The target was the bacterial carbon storage regulator, a small RNA-binding protein. Its site consisted mainly of β-strands, including one near the N-terminus, bordered by a helix and loops.

The target sequence was: MGFLTVTRREGETIRLTIDPGVDTEKLLALLLRDGITIHMHRGQRDGHIRVGIEAPKQIQISRAELVED

The starting binder was an antibody Fv: VH: EVQLVQSGAEVKKPGSSVKVSCKASGGTLSGSIISWVRQAPGQGLEWMGGIMVHFGVTNYAQKFQGRVTITADESTSTAYMELSSLRSEDTAVYYCARQNNNIDEPQTISWGQGTLVTVSS VL: NFMLTQPHSVSESPGKTVTISCTRSSGSSDKDYVYWYQQRPGSAPTTVIYRDTNRQSGVPDRFSGSIDSSSNSASLTISGLKTEDEADYYCQSHEGTTPNVVFGGGTKLTVL

The predicted pose of the binder on its target:
Amino acid sequence: MGFLTVTRREGETIRLTIDPGVDTEKLLALLLRDGITIHMHRGQRDGHIRVGIEAPKQIQISRAELVED
Amino acid sequence: EVQLVQSGAEVKKPGSSVKVSCKASGGTLSGSIISWVRQAPGQGLEWMGGIMVHFGVTNYAQKFQGRVTITADESTSTAYMELSSLRSEDTAVYYCARQNNNIDEPQTISWGQGTLVTVSS
Amino acid sequence: NFMLTQPHSVSESPGKTVTISCTRSSGSSDKDYVYWYQQRPGSAPTTVIYRDTNRQSGVPDRFSGSIDSSSNSASLTISGLKTEDEADYYCQSHEGTTPNVVFGGGTKLTVL
Repeated sequence: MGFLTVTRREGETIRLTIDPGVDTEKLLALLLRDGITIHMHRGQRDGHIRVGIEAPKQIQISRAELVED
Repeated sequence: EVQLVQSGAEVKKPGSSVKVSCKASGGTLSGSIISWVRQAPGQGLEWMGGIMVHFGVTNYAQKFQGRVTITADESTSTAYMELSSLRSEDTAVYYCARQNNNIDEPQTISWGQGTLVTVSS
Repeated sequence: NFMLTQPHSVSESPGKTVTISCTRSSGSSDKDYVYWYQQRPGSAPTTVIYRDTNRQSGVPDRFSGSIDSSSNSASLTISGLKTEDEADYYCQSHEGTTPNVVFGGGTKLTVL
């Protein structure tokens, strides 16, 4: 499991994708055991949200504007 | 790299408590997990617990459950570990470690210099 | 609850290569990240490898981390051994996020 933090503004998105070539049965077992947990808290600056994401390390977490392709 | 500076060595009597501080210098604790790890003389590293700083989520090793309290103050960039009901077996060097979890940065780990706590009668 | 098992000690000559193993007793080593720390005598630990294979800033590229899911283990490999590499090395992993963090027992590396 991994933990990553990102700061977002209202209307912005976070994209979760799965690594190519992952063992899907193993990933499903991890998701059934642990799930994905998203923490949200008001950031320092107005309009900012701090987001913490706990997910299997095989799940890539990125800012959606960087992966729009 | 953020530097972690811990409070000074302490000598304590059995049954008392100790509170060790860990301050980020040249940066913040933002977007991080702070862990507390101790090392008794001649022994290995032992995880005591940790805190997801901004979110306030704490986790403690079962061995220390009920005796340890970990807190963080983002405004001063300082984390704290308090261990109560001290025993001679608690004599150790106590380390803080910061895991950077920010997606936009390398998720590296920095260590404090350590704080010797001696428990003697 | 799980354990991480490391050899108590390893030794090798300058210029050679050594591999330090870290074997997980239960669960899968490809589920949760493995970290490697170096501790020289009298000093605080420093991070060598974070998140399985990434070298911390300032760590020479002769240090590398790897995961072997078939043996449920991780390894730290140090090539071109130097006398300055003589230290204790600890692996660390967890189950889930951070609710169960475990260190290996440590390995004393001697460079002879």

Binder residues are marked HC (heavy chain) or LC (light chain), and unmarked residues belong to the target. Numbering is sequential along each chain. All structures and outcomes were a prediction model's reading of the interface, and none was measured.

At the start, the HC loops lay against the strands around Phe3, Thr5 and Arg50, while the LC loops met Met1, the helix and Lys57. Each candidate was made from the best design so far, the parent, and compared with it.

The first candidate carried LC Arg51His, in CDR-L2, where the arginine hydrogen-bonded to the backbone of Phe3. With this change, the binder was predicted to grip the target better. The histidine made no lasting contact, and HC His54 lost its hold on His41, so the contacts did not explain the gain. This candidate became the parent.

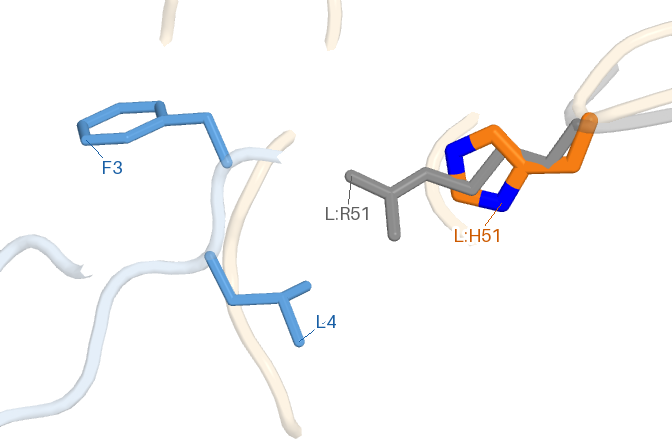
LC Arg51His beside Phe3 and Leu4, with the old side chain gray, the new one orange and target residues blue. Dashes in these pictures mark polar contacts in a single prediction; a bond that most other predictions lack is treated as absent in the text.

LC His51Arg/Gly96Val/Thr98Val combined the arginine's return with two CDR-L3 changes. Of the old residues, only the glycine reached the target, grazing Met1 and Asp34. In this variant, the modelled bond with the target was weaker than in the parent. The arginine regained its hydrogen bond, LC Val96 rested against Met1, and LC Val98 found no steady partner. Undoing the previous change plausibly contributed, although the effects were not separated.

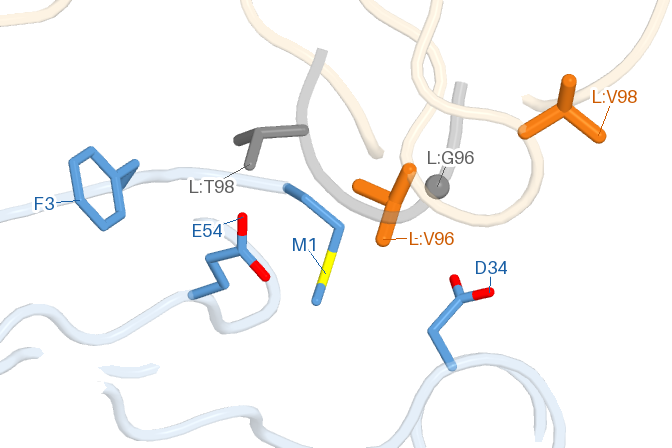
LC Gly96Val/Thr98Val with Met1, Phe3, Asp34 and Glu54.

HC His54Asp replaced a CDR-H2 histidine that lay against Arg50 and hydrogen-bonded to it. Computationally, this candidate bound more favorably than the parent. The aspartate stayed against Arg50 and formed a salt bridge, suggesting that a negative carboxylate suited the positive guanidinium group better than a largely neutral imidazole. The change was carried forward.

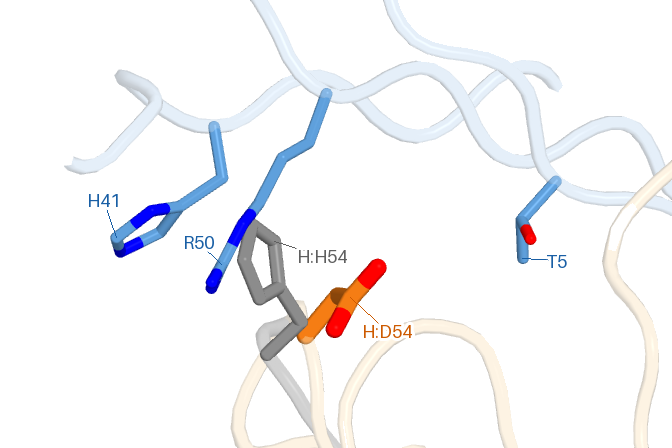
HC His54Asp with Thr5, His41 and Arg50.

LC Glu95Tyr removed a CDR-L3 glutamate that formed a salt bridge with Arg33 on the helix. The binder's predicted grip was about the same. The tyrosine made no persistent contact, so the bridge had probably contributed little, as is common for ion pairs that compete with water. The parent was retained.

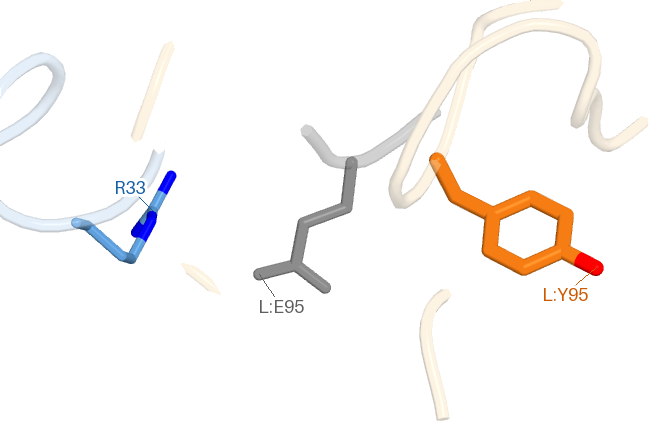
LC Glu95Tyr with Arg33.

HC Phe55Leu altered a CDR-H2 residue whose ring lay across the strands, touching Phe3, His39, Met40, His41, Arg50, Val51 and Gly52. In this variant, predicted binding was far weaker than in the parent. Leucine reached only Phe3 and His39. Although still hydrophobic, its smaller, branched side chain apparently could not cover the surface that the flat ring had spanned.

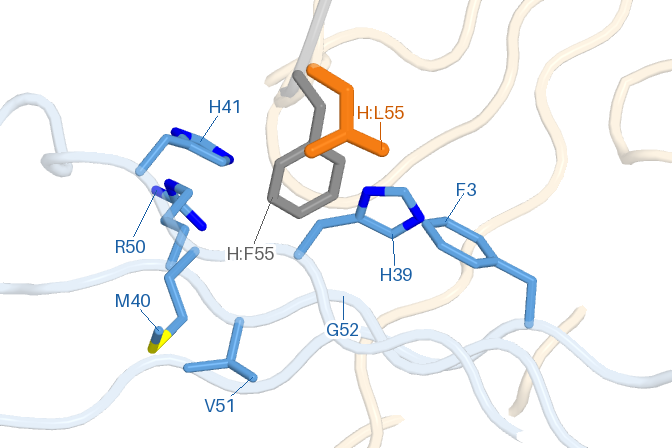
HC Phe55Leu with Phe3, His39 to His41 and Arg50 to Gly52.

HC Asn101Asp fell in CDR-H3, where the asparagine lay against Phe3 and hydrogen-bonded to its backbone, while its own main chain paired with Thr5. Computationally, this binder compared very unfavorably with the parent. Aspartate kept the packing and the Thr5 bonds but lost the hydrogen bond to Phe3. The two side chains are nearly identical in shape, so the likely cost was a negative charge, with no hydrogen to donate, placed beside the target's backbone.

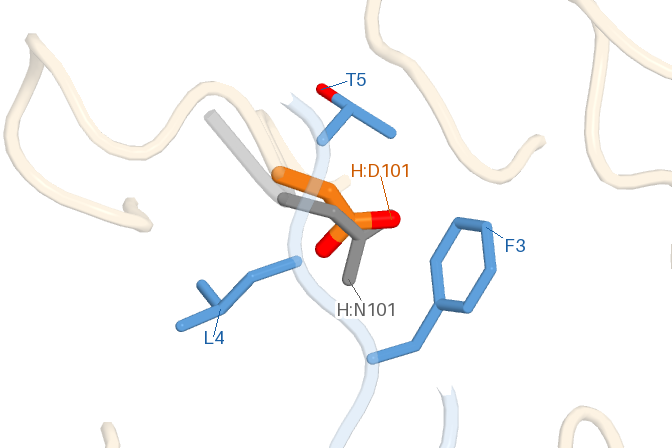
HC Asn101Asp with Phe3, Leu4 and Thr5.

HC Asn101Pro replaced the same asparagine alongside Phe3 and Thr5. With proline, the binder was expected to grip far worse. The ring touched Phe3, Leu4 and Thr5, and main-chain pairing with Thr5 survived, but the Phe3 hydrogen bond disappeared, as did a salt bridge between the framework residue HC Glu74 and Arg50. Proline lacks a backbone NH and restricts the chain, which may have strained the loop's fit along the strand.

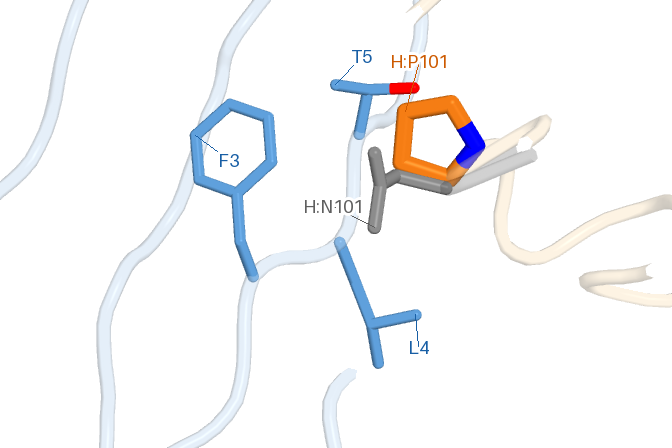
HC Asn101Pro with Phe3, Leu4 and Thr5.

The next candidate joined HC Ser30Trp with LC Asp52Trp/Thr97Tyr. The serine, in CDR-H1, had grazed Arg50; the aspartate, in CDR-L2, had formed a salt bridge with Lys57; and the threonine, in CDR-L3, had rested on Glu54. The modelled bond was far weaker than in the parent. HC Trp30 met Arg50, LC Trp52 met Lys57, and LC Tyr97 touched Asp34, Glu54 and Ala55 while bonding to the Gly35 backbone. However, the Lys57 bridge was gone, along with hydrogen bonds from LC Lys31 and LC Asp32 to Met1. The added bulk may have displaced polar contacts, though no single change could be blamed.

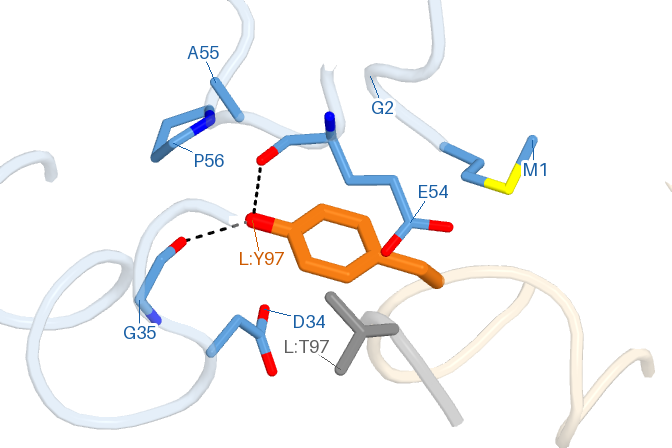
LC Thr97Tyr with Asp34, Gly35, Glu54, Ala55 and nearby residues.

LC Lys31Ser/Thr98Val/Pro99Leu altered two loops. The CDR-L1 lysine had paired with the Met1 backbone and leaned on Lys26 and Leu30, whereas neither CDR-L3 residue had a steady contact. Computationally, this candidate bound more favorably than the parent. LC Ser31 kept the Met1 and Leu30 contacts, and LC Leu99 stayed clear of the target. LC Val98 now nestled against Met1, Gly2, Phe3 and Glu54, with a backbone hydrogen bond to Glu54. Both this packing and the removal of a positive charge near Lys26 may have helped. The same valine had made no steady contact in the second candidate, so its role seemed to depend on its neighbors. All three changes were carried forward.

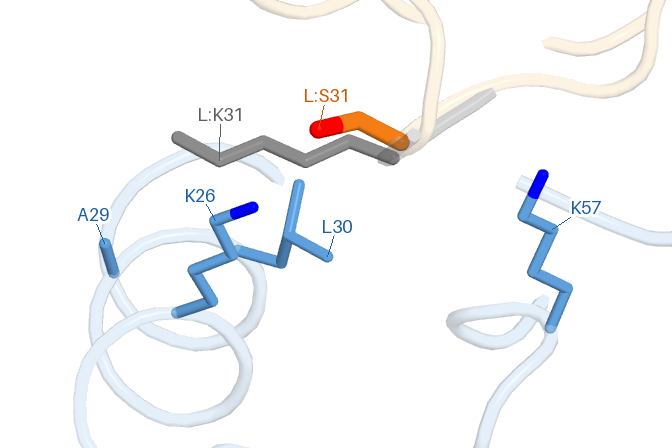
LC Lys31Ser with Lys26, Ala29, Leu30 and Lys57.

HC Gly31Thr/Met52Asp was then combined with LC Gly96Arg. The CDR-H2 methionine had lain against Phe3, His39 and Glu54, while HC Gly31 only brushed Thr5 and LC Gly96 brushed Met1 and Asp34. With these changes, the predicted grip was far worse. HC Thr31 touched Thr5, HC Asp52 bonded to the Phe3 backbone, and LC Arg96 formed salt bridges with Asp34 and Glu54. Yet Phe3 lost its packing against both the methionine and HC Ile33. Uncovering this hydrophobic residue was a plausible cause, although the changes were not tested singly.

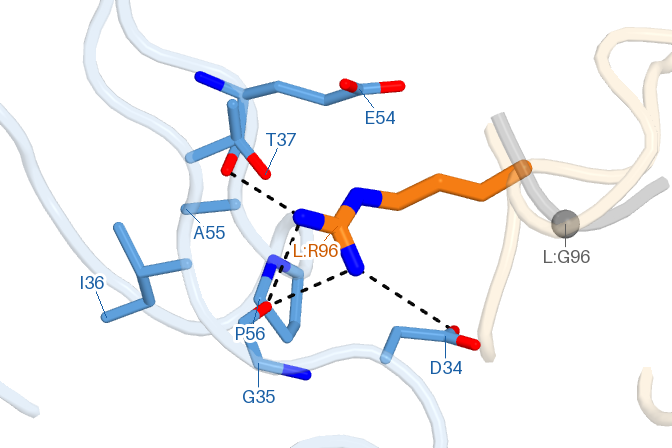
LC Gly96Arg with Asp34 to Thr37 and Glu54 to Pro56.

HC Phe55Val replaced the ring that spanned Phe3 and the strands bearing His39 and Arg50. In this variant, computed binding was weaker than in the parent. Valine touched only His39 and His41, again suggesting that a small aliphatic group covered too little of this surface. Because their parents differed, valine and leucine could not be ranked directly.

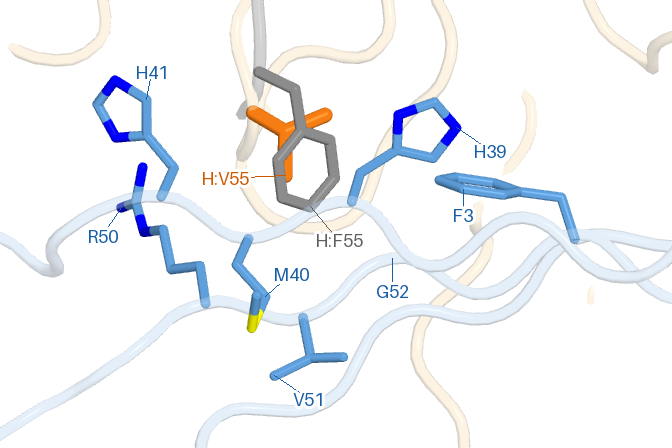
HC Phe55Val with Phe3, His39 to His41 and Arg50 to Gly52.

Another candidate combined HC Asp54Trp/Asn101Tyr with LC Asp30Ala. HC Asp54 had formed a salt bridge with Arg50, LC Asp30 in CDR-L1 had formed one with Lys26, and the asparagine had bonded to Phe3 and Thr5. Computationally, it bound comparably to the parent, which was retained. Both bridges and the Phe3 hydrogen bond were lost, but HC Trp54 spread over Thr5, Val6, Thr7 and Arg50. HC Tyr101 kept the Phe3 packing and Thr5 bonds, and the LC Ala30 backbone bonded to Lys57 and Gln58. New packing may have offset the losses, and in this combination the Phe3 hydrogen bond was evidently dispensable.

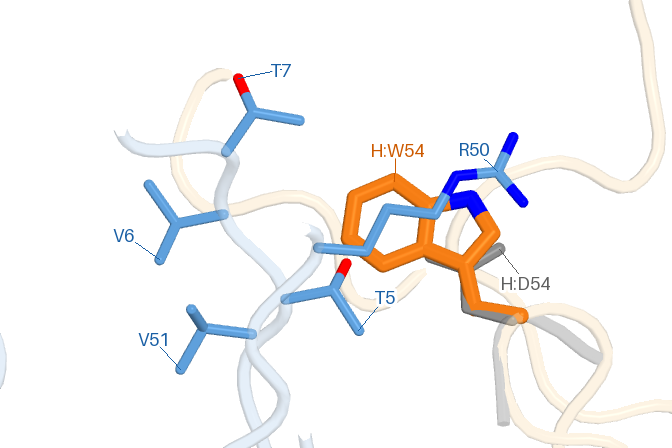
HC Asp54Trp with Thr5, Val6, Thr7, Arg50 and Val51.

HC Asn102Lys changed a CDR-H3 residue that only skimmed Thr5. With lysine, the binder was predicted to grip about as well as before, and the change was not kept. The new residue merely brushed Leu4 and Thr5, so its charge probably had little to act on.

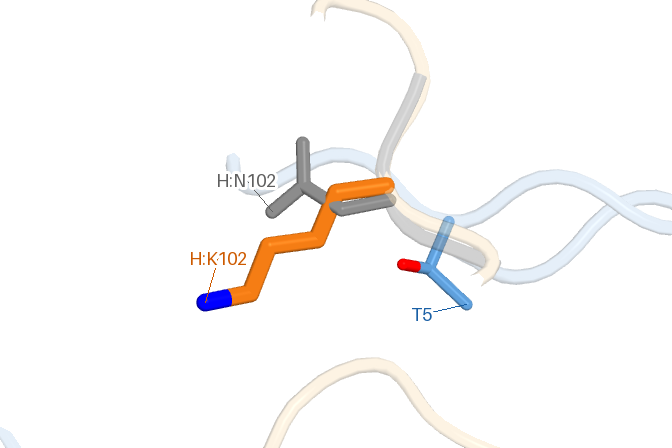
HC Asn102Lys with Thr5.

HC Asn102Thr put a short, branched side chain at the same glancing contact with Thr5. The modelled bond was about as strong as in the parent, which stayed in place. Threonine also scarcely reached Leu4 and Thr5. Both replacements cost HC Asn101 a hydrogen bond to Thr5 but spared the pairing between the two backbones, which may explain the tolerance.

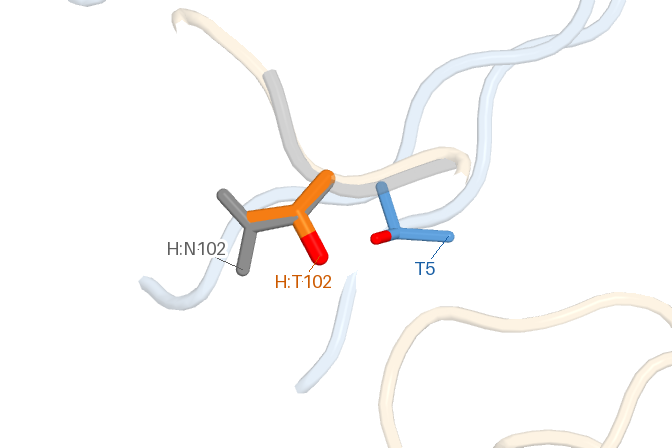
HC Asn102Thr with Thr5.

LC Gly96Tyr added a ring where glycine had grazed Met1 and Asp34. Computationally, this candidate bound comparably to the parent and was not adopted. The tyrosine lay against Arg33, while LC Val98 lost its packing against Glu54 and HC Ile103 no longer touched Ser62. Small gains and losses may have cancelled.

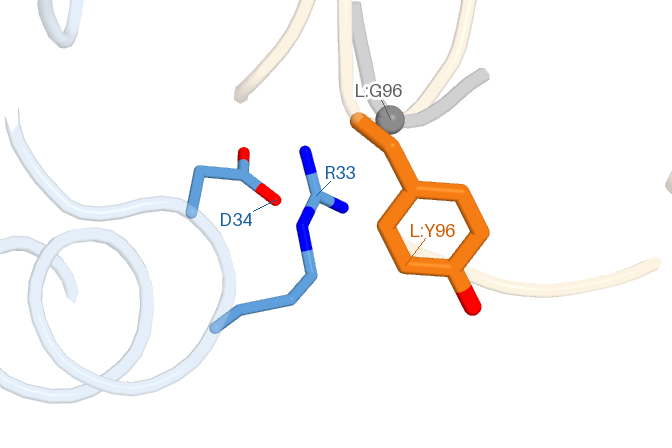
LC Gly96Tyr with Arg33 and Asp34.

LC Asp52Glu lengthened the acidic side chain that paired with Lys57. The predicted grip was about the same, and the parent was kept. Glutamate preserved the salt bridge, presumably because the flexible side chains could accommodate an extra methylene group.

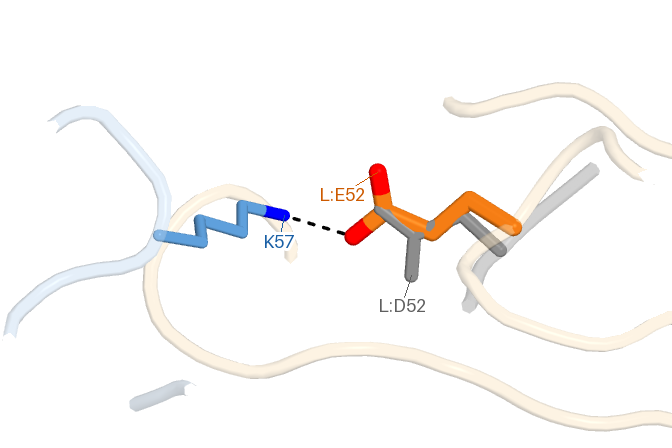
LC Asp52Glu with Lys57.

The best design overall carried HC His54Asp and LC Lys31Ser/Arg51His/Thr98Val/Pro99Leu. It was predicted to bind far better than the start, and its interface was modelled with confidence.

Its sequence was: VH: EVQLVQSGAEVKKPGSSVKVSCKASGGTLSGSIISWVRQAPGQGLEWMGGIMVDFGVTNYAQKFQGRVTITADESTSTAYMELSSLRSEDTAVYYCARQNNNIDEPQTISWGQGTLVTVSS VL: NFMLTQPHSVSESPGKTVTISCTRSSGSSDSDYVYWYQQRPGSAPTTVIYHDTNRQSGVPDRFSGSIDSSSNSASLTISGLKTEDEADYYCQSHEGTVLNVVFGGGTKLTVL

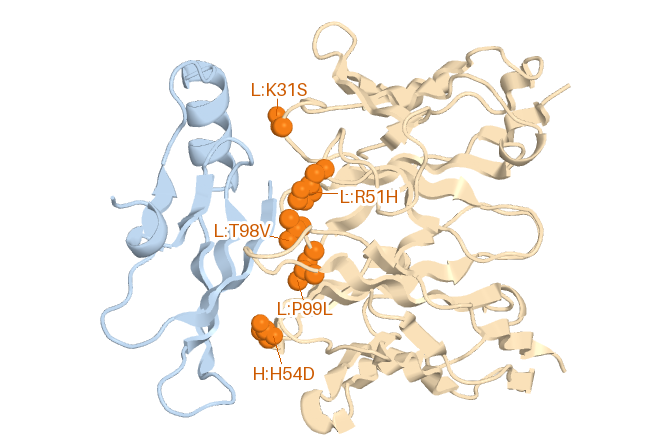
The final complex, with the target pale blue, the binder pale orange and side chains that differ from the start as orange spheres.

Taken together, the predictions favored a binder that covered the strands with nonpolar groups: a broad aromatic ring at HC 55, with HC Met52 and HC Ile33 against Phe3. They also favored keeping HC 101 and HC Ile103 paired with the Thr5 backbone. Asparagine suited HC 101, tyrosine was tolerated in one combination, and HC 102 accepted both replacements tried.

Around this core, the preferred design set acids against basic residues, most clearly aspartate at HC 54 facing Arg50, while either acid served at LC 52 facing Lys57. The predictions also preferred histidine to arginine at LC 51, and favored LC Ser31, LC Val98 and LC Leu99 as a set. They disfavored smaller aliphatic side chains at HC 55, aspartate or proline at HC 101, and combinations that gained contacts at the expense of the packing around Phe3 or the hydrogen bonds to Met1.